Reshaping a minibinder against a PD-(D/E)XK endonuclease-like protein

The target was a PD-(D/E)XK endonuclease-like domain-containing protein from a Clostridiaceae bacterium, or possibly just one domain of it. The site in question combined a stretch of strand with neighboring loops and helices.

The target sequence: MYLITASLLNSWRYLLESEYGNIKDFEKVLARVPTPTTKAIETGFAFEKWCEQNFEETKGGIFQMTAKKVVGNYLLYGRMDCVKAGVIYDYKYTKKYEPGKFLENAQTAMYLELLPEAKKVSYIITDKKDFSNLYREDYTREEIQPIMQTVNQFIAWINRNGYSMEKWVAM

The starting minibinder, 75 residues long: MRPTVTLVVRYHRRGDRVWAVAEPDDPRLSNYHQAIALLSRDPDDPANRAKVERGLEELKAELEALGYRVRVVFE

A model of the two together, with the target as the first chain:
């Protein structure tokens, strides 16, 4: 049984779709080689904490909610920043916000699969280091391709290119 | 007298998709800067108008609950 996360799928999509995609970097992800923390990652964590304390809409929600689901030979896993009233919230820091930026993020489909009672995923976004400017993008189930379509494409690519998921074997 | 806020609606293209984005002209309302509708890939799809109108109605209702009169302007 293979562990599948949104981060793994996003790394794979980045390899395929970004002009900066690098097969050697993706091979490190497959081998589960740790990567260093960056300033942008630290700012993202600070924004999450700031939202937990200061973003009124999500006050009283369940923060850092984890979920797992077995689908066929795959263990789907995710940690949601906040869940409240049937909405999954994700807090994002980005250097420059462009509308629609998070439609391509595999976590949207992953979260909707992991929490079937949720009606939507809501991205709460800042592009300011003082968190002074907030944007929102909401996505419903009807707008999002099911995660297993992405997973099946990923596994087909892994097999076609002769890679192994041996580091991602769960239980 | 209730304060008035203007929502400026703009269409933003990213790849082969288009969002309707509403932006309030009051910086105190930055939380209400929202992508209110994801349009169909078919630009002539009659559902697109209804999607934008529904997103606007929801956002307007939120702002009216805060005590604002809401004016809408399309770019």

Nothing was tested at the bench, so every structure and binding effect here is a model's prediction. Each trial changed the best design so far, which I'll call the parent. In a swap, the number refers to the binder.

We began with H33E, in the binder's third strand. The starting design had no reliable placement on the target, so H33 had no known partners. It seemed that H33E, placed in the parent, was unfavorable to predicted binding. The variant was just as unsettled, leaving no contacts to explain why.

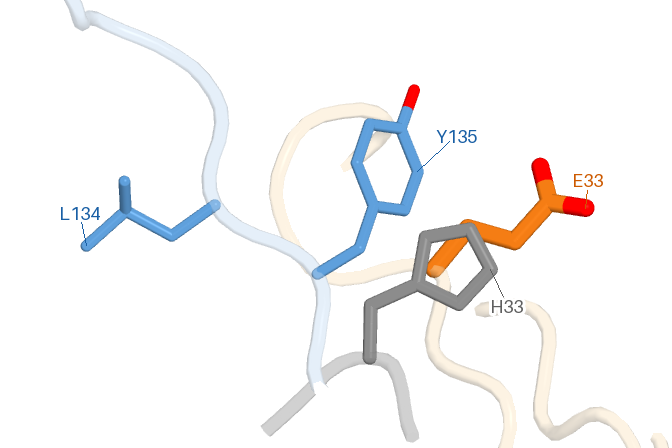
H33E near target L134 and Y135, with the old side chain gray, the new one orange and target residues blue. Here and below, any dashes link polar atoms that lie close in one sampled model; the text follows the consensus of the predictions, so the two can differ.

A35L enlarged a side chain on the same strand, again with no established contacts. The comment on this swap was that it seemed to hurt modelled binding. The complex remained uncertain, so I couldn't tell whether the bulk was responsible.

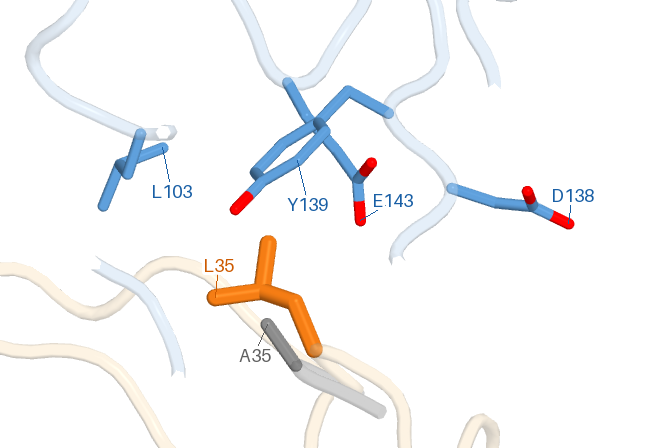
A35L, with the old binder overlaid on the new pose, near target L103, D138, Y139 and E143.

H12L replaced a first-strand histidine, its partners also unknown, with a hydrophobic residue. H12L: a worse binder, by prediction. No dependable interface emerged to suggest a cause, and the starting design stayed the parent.

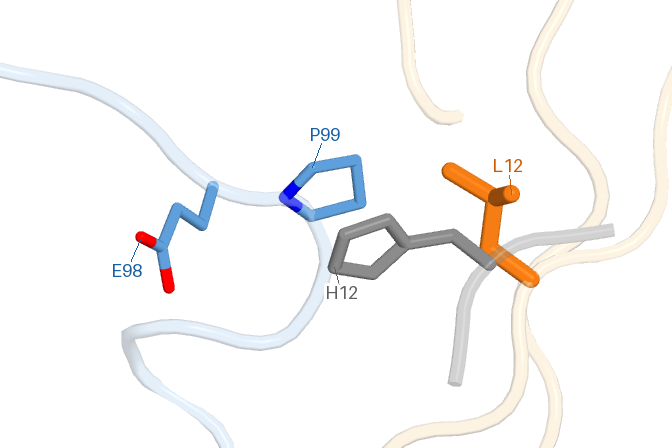
H12L near target E98 and P99.

Q34R put a positive charge on the third strand, where the glutamine had no defined contacts. I'd call Q34R a predicted winner for binding the target, and it became the parent. The binder now had a definite position, with R34 lying against target R136. Like charges make a surprising pair, but arginines can stack their flat guanidinium groups, which may have helped here.

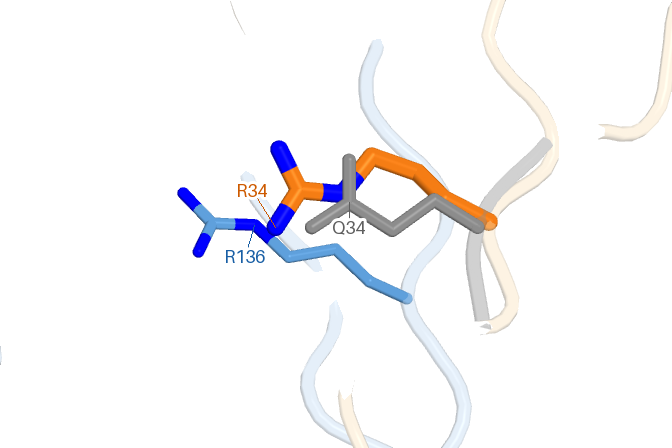
Q34R beside target R136.

R14I changed a first-strand arginine that formed a salt bridge with target E98 and rested on target G100 and K101. In the model, this swap appeared strongly unfavorable to binding. The binder lost its defined position, plausibly because isoleucine has neither the charge nor the reach to pair with the glutamate.

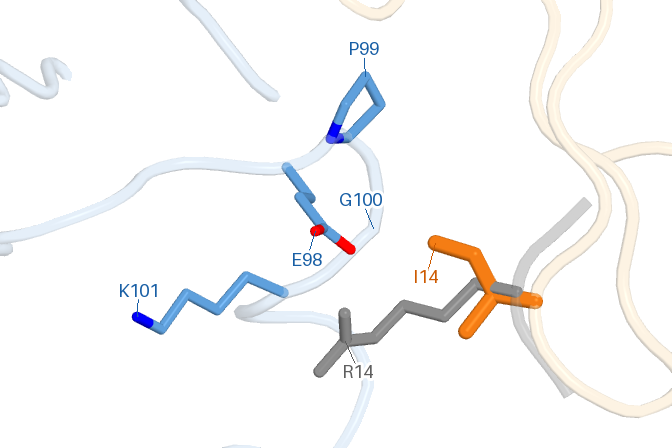
R14I, overlaid on the parent's pose, near target E98, P99, G100 and K101.

A35Y/L38E came next. Binder A35 made a backbone hydrogen bond with target R136 and sat against E137, while binder L38, in a loop, grazed target L103, Y139 and E143. The verdict was that the pair seemed to hurt predicted binding badly. No clear docking survived. Tyrosine may have crowded the paired strands, or glutamate may have been repelled by E143, but the two effects couldn't be separated.

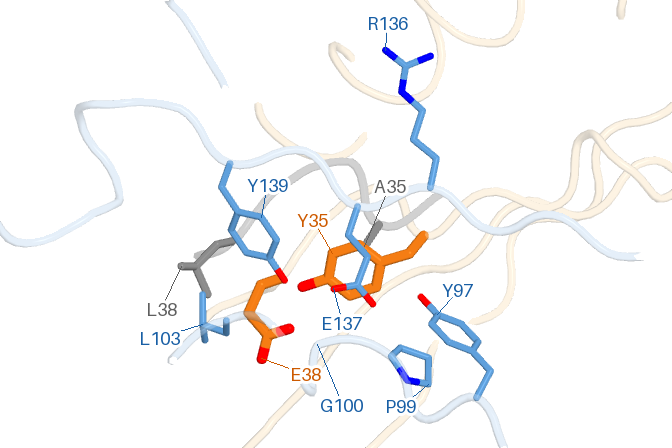
A35Y/L38E near target Y97, P99, G100, L103, R136, E137 and Y139.

R34Q/R49Q removed the arginine lying on target R136 and another in the binder's first helix that had no consistent target contact. R34Q/R49Q: a worse binder in the calculation. The placement became uncertain again. That fit a role for R34, although R49Q could have contributed.

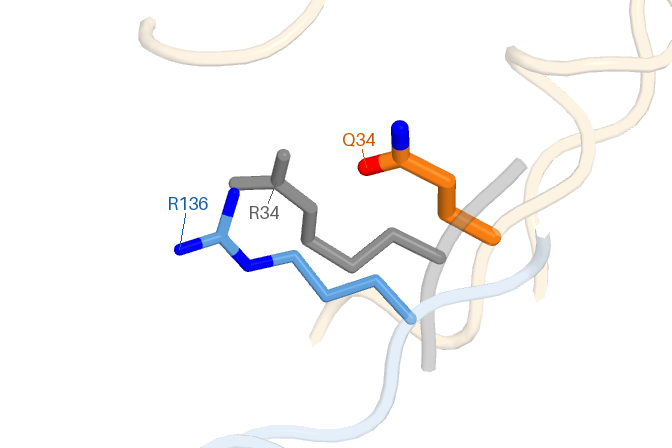
The R34Q swap beside target R136.

R17L altered a second-strand residue that only brushed target L103. I'd call it a heavy loser for predicted binding. One might expect two leucines to suit each other, yet the model could no longer place the binder reliably. The arginine's faint contact did not explain so large a loss.

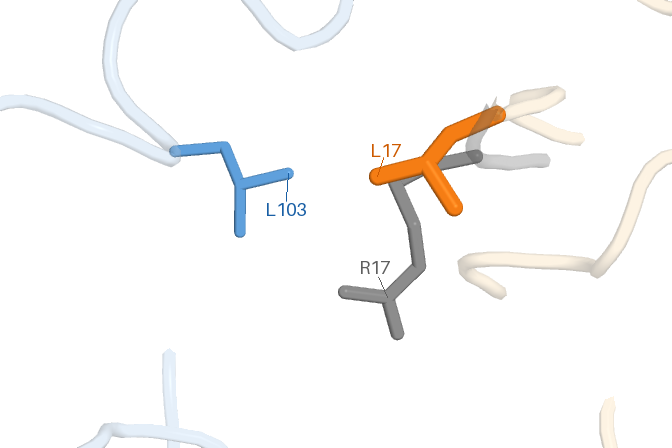
R17L near target L103.

R14H tried histidine in place of the arginine that paired with target E98 and lay on G100 and K101. It seemed that R14H, too, was very unfavorable to modelled binding. The docking became doubtful. Histidine is polar, but shorter and mostly uncharged, so it probably could not replace the salt bridge.

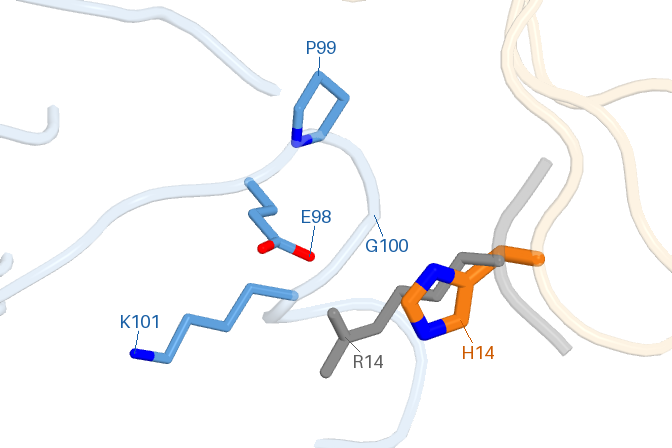
R14H, overlaid on the parent's pose, near target E98, P99, G100 and K101.

R14Y offered those same target residues a large ring with a hydroxyl. My note on R14Y was that it seemed to hurt computed binding severely. Again the binder found no settled position. Size and hydrogen bonding apparently weren't enough, and a missing positive charge was common to isoleucine, histidine and tyrosine.

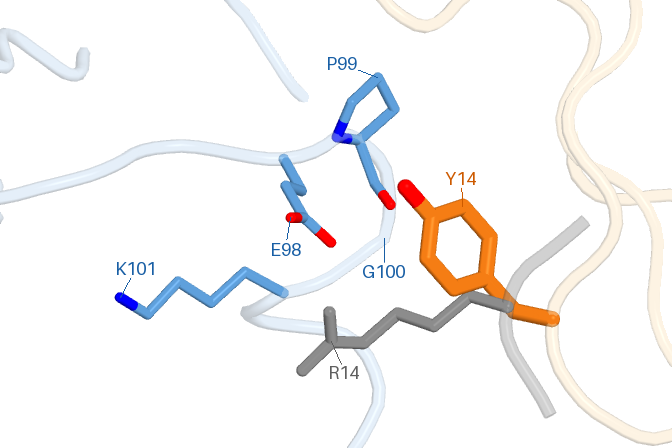
R14Y, overlaid on the parent's pose, near target E98, P99, G100 and K101.

R17F put an aromatic ring where arginine skimmed target L103. R17F: a far worse binder, as modelled. As with leucine, no trustworthy complex formed, suggesting that the arginine supplied something other than hydrophobic contact. The parent still carried only Q34R.

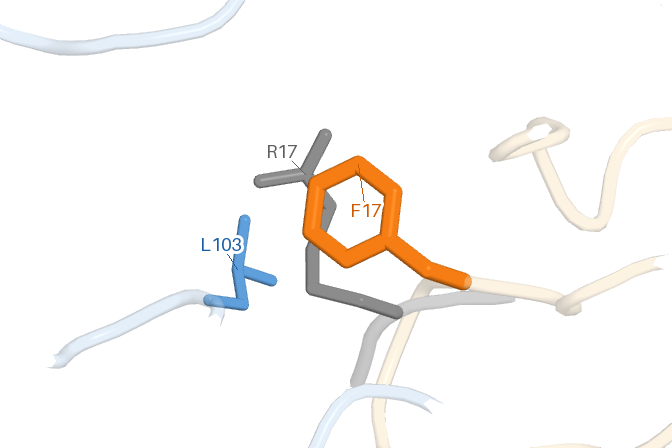
R17F near target L103.

L39P changed a residue in the loop after the binder's third strand that made no lasting contact with the target. I'd call L39P a big winner for predicted binding, and it joined Q34R in the parent. The proline had no regular target contact either, but the interface grew elsewhere. Binder R14 added a salt bridge to target E104, binder W19 settled against target P99, and binder E23 hydrogen-bonded to target Y135. Proline restricts the backbone, so it may have held the loop in a shape that presented the strands better.

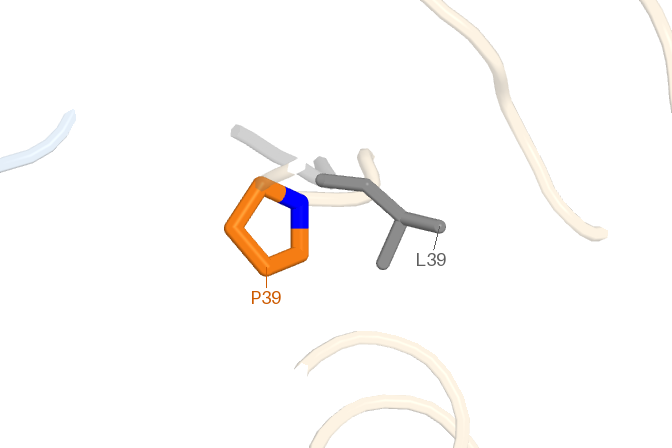
L39P, with no target residue close enough to be drawn.

W19T shrank a second-strand tryptophan that lay across target P99, G100 and L103 and hydrogen-bonded to Y139. Placed in the parent, it appeared highly unfavorable to predicted binding. The binder's position was no longer clear. Threonine presumably could neither cover that largely nonpolar patch nor reach the tyrosine.

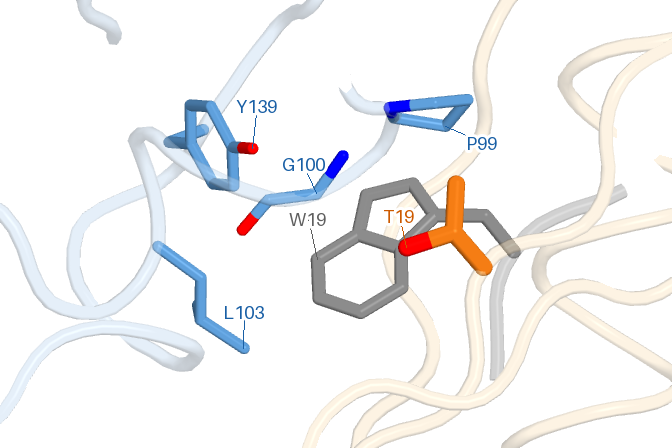
W19T near target P99, G100, L103 and Y139.

R14I was then tried in the proline-containing parent, where the arginine bridged to both target E98 and E104 and still rested on G100 and K101. The comment was as before: it seemed to hurt modelled binding greatly. The complex lost its definition, so even this improved interface apparently depended on the charge pairing.

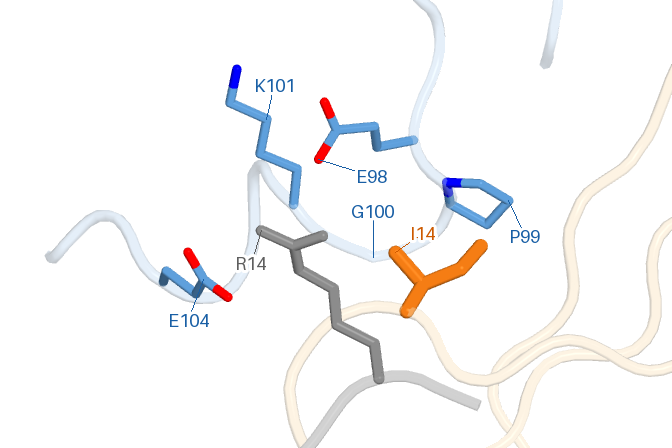
R14I, overlaid on the parent's pose, near target E98, P99, G100, K101 and E104.

R17H replaced the second-strand arginine, which now lightly touched target E143 as well as L103. R17H: a much worse predicted binder. The histidine did nestle against L103, but contacts vanished elsewhere: binder R14 with target E104, binder E23 with target Y135, and the backbone hydrogen bond from binder H33 to target L134. Leucine, phenylalanine and histidine all gave up a long, charged side chain, so perhaps R17 helped orient the binder through attraction to nearby acidic residues. The contacts alone didn't establish that.

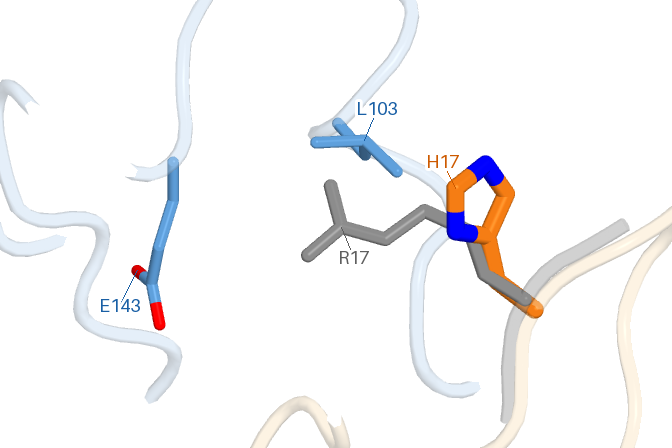
R17H near target L103 and E143.

H33Q/A35G changed the third strand on either side of R34. Binder H33 made backbone hydrogen bonds with target L134 and R136, bonded to the L134 backbone through its side chain, and lay against L134 and Y135. Binder A35 still bonded to the R136 backbone and touched E137. I'd call the pair a winner for computed binding, and both swaps entered the parent.

Q33 gained a hydrogen bond to target N133 and kept the side-chain bond to L134, the Y135 contact and the R136 backbone bond, though its backbone pairing and packing with L134 were gone. G35 kept its backbone bond but left E137. Meanwhile binder W19 packed against target Y139, and binder V21 against target Y97. A flexible amide and a smaller neighbor may have let the surfaces fit more closely, but neither swap could be credited alone.

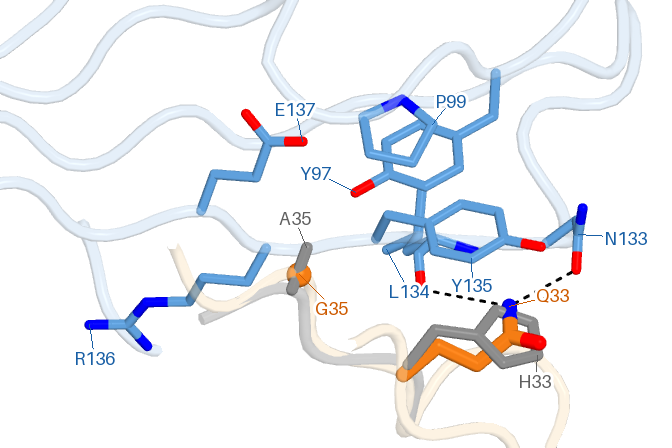
H33Q/A35G near target Y97, P99, N133, L134, Y135, R136 and E137.

S30A removed the hydroxyl from a loop serine that leaned on target N133 and shared a backbone hydrogen bond with L134. It seemed that S30A was essentially inconsequential for predicted binding, and it was not kept. Alanine preserved both contacts, which evidently needed no hydroxyl, although binder W19 stopped packing against target Y139.

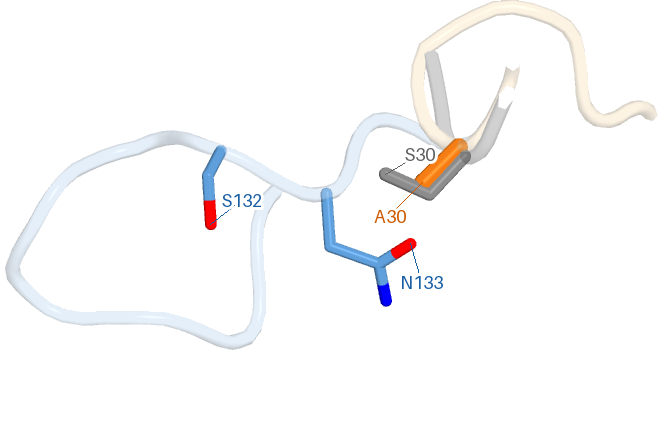
S30A near target S132 and N133.

R69E reversed a charge on the binder's fourth strand, at a position with no persistent target contact. The note here was that it seemed hardly to matter for modelled binding, so the parent stayed. Glutamate also stayed clear of the target, which probably explained the tolerance. The W19 packing against Y139 slipped again, suggesting that this contact was marginal.

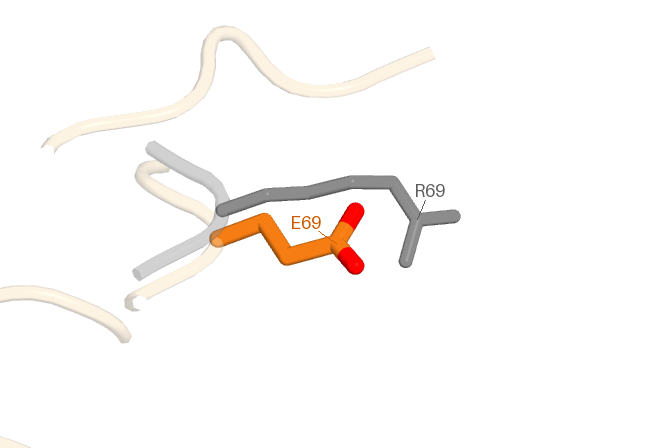
R69E, with no target residue close enough to be drawn.

The best design overall carried H33Q/Q34R/A35G/L39P. It was predicted to bind far better than the start, with an interface the model placed confidently.

Its sequence: MRPTVTLVVRYHRRGDRVWAVAEPDDPRLSNYQRGIALPSRDPDDPANRAKVERGLEELKAELEALGYRVRVVFE

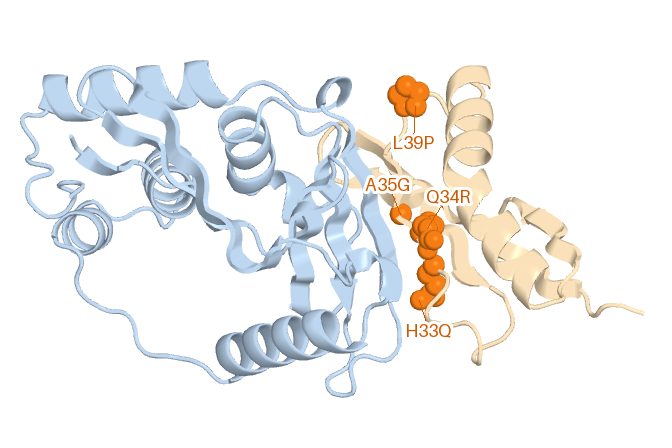
The final complex, with the target pale blue, the binder pale orange and the side chains that differ from the start as orange spheres.

So what did this target want? The predictions favored a binder that paired its backbone with the target strand at L134 and R136, through binder positions 30, 33 and 35. Along that edge they favored arginine at 34, against target R136, and the combination of glutamine at 33 with glycine at 35. Binder N31 added hydrogen bonds to the backbone of target N133 and L134.

Beside that strand, they favored a large aromatic at binder 19, covering target P99, G100 and L103, and a long positive side chain at 14, which paired with target E104 in the final design. Binder H12 on target P99, V21 on Y97, P99 and Y135, E23 on Y135, and K51 paired with E143 completed the interface, though the last three were never varied. Arginine at 17 and proline at 39 were favored despite little or no direct contact.

The changes to avoid, by these predictions, were losing the arginine at 14 or 17, shrinking W19, and putting glutamate at 33 or leucine at 12. Bulk at 35 also looked risky, though the evidence came from an unsettled complex and a double swap. Positions 30 and 69 tolerated the swaps tried, without gaining from them.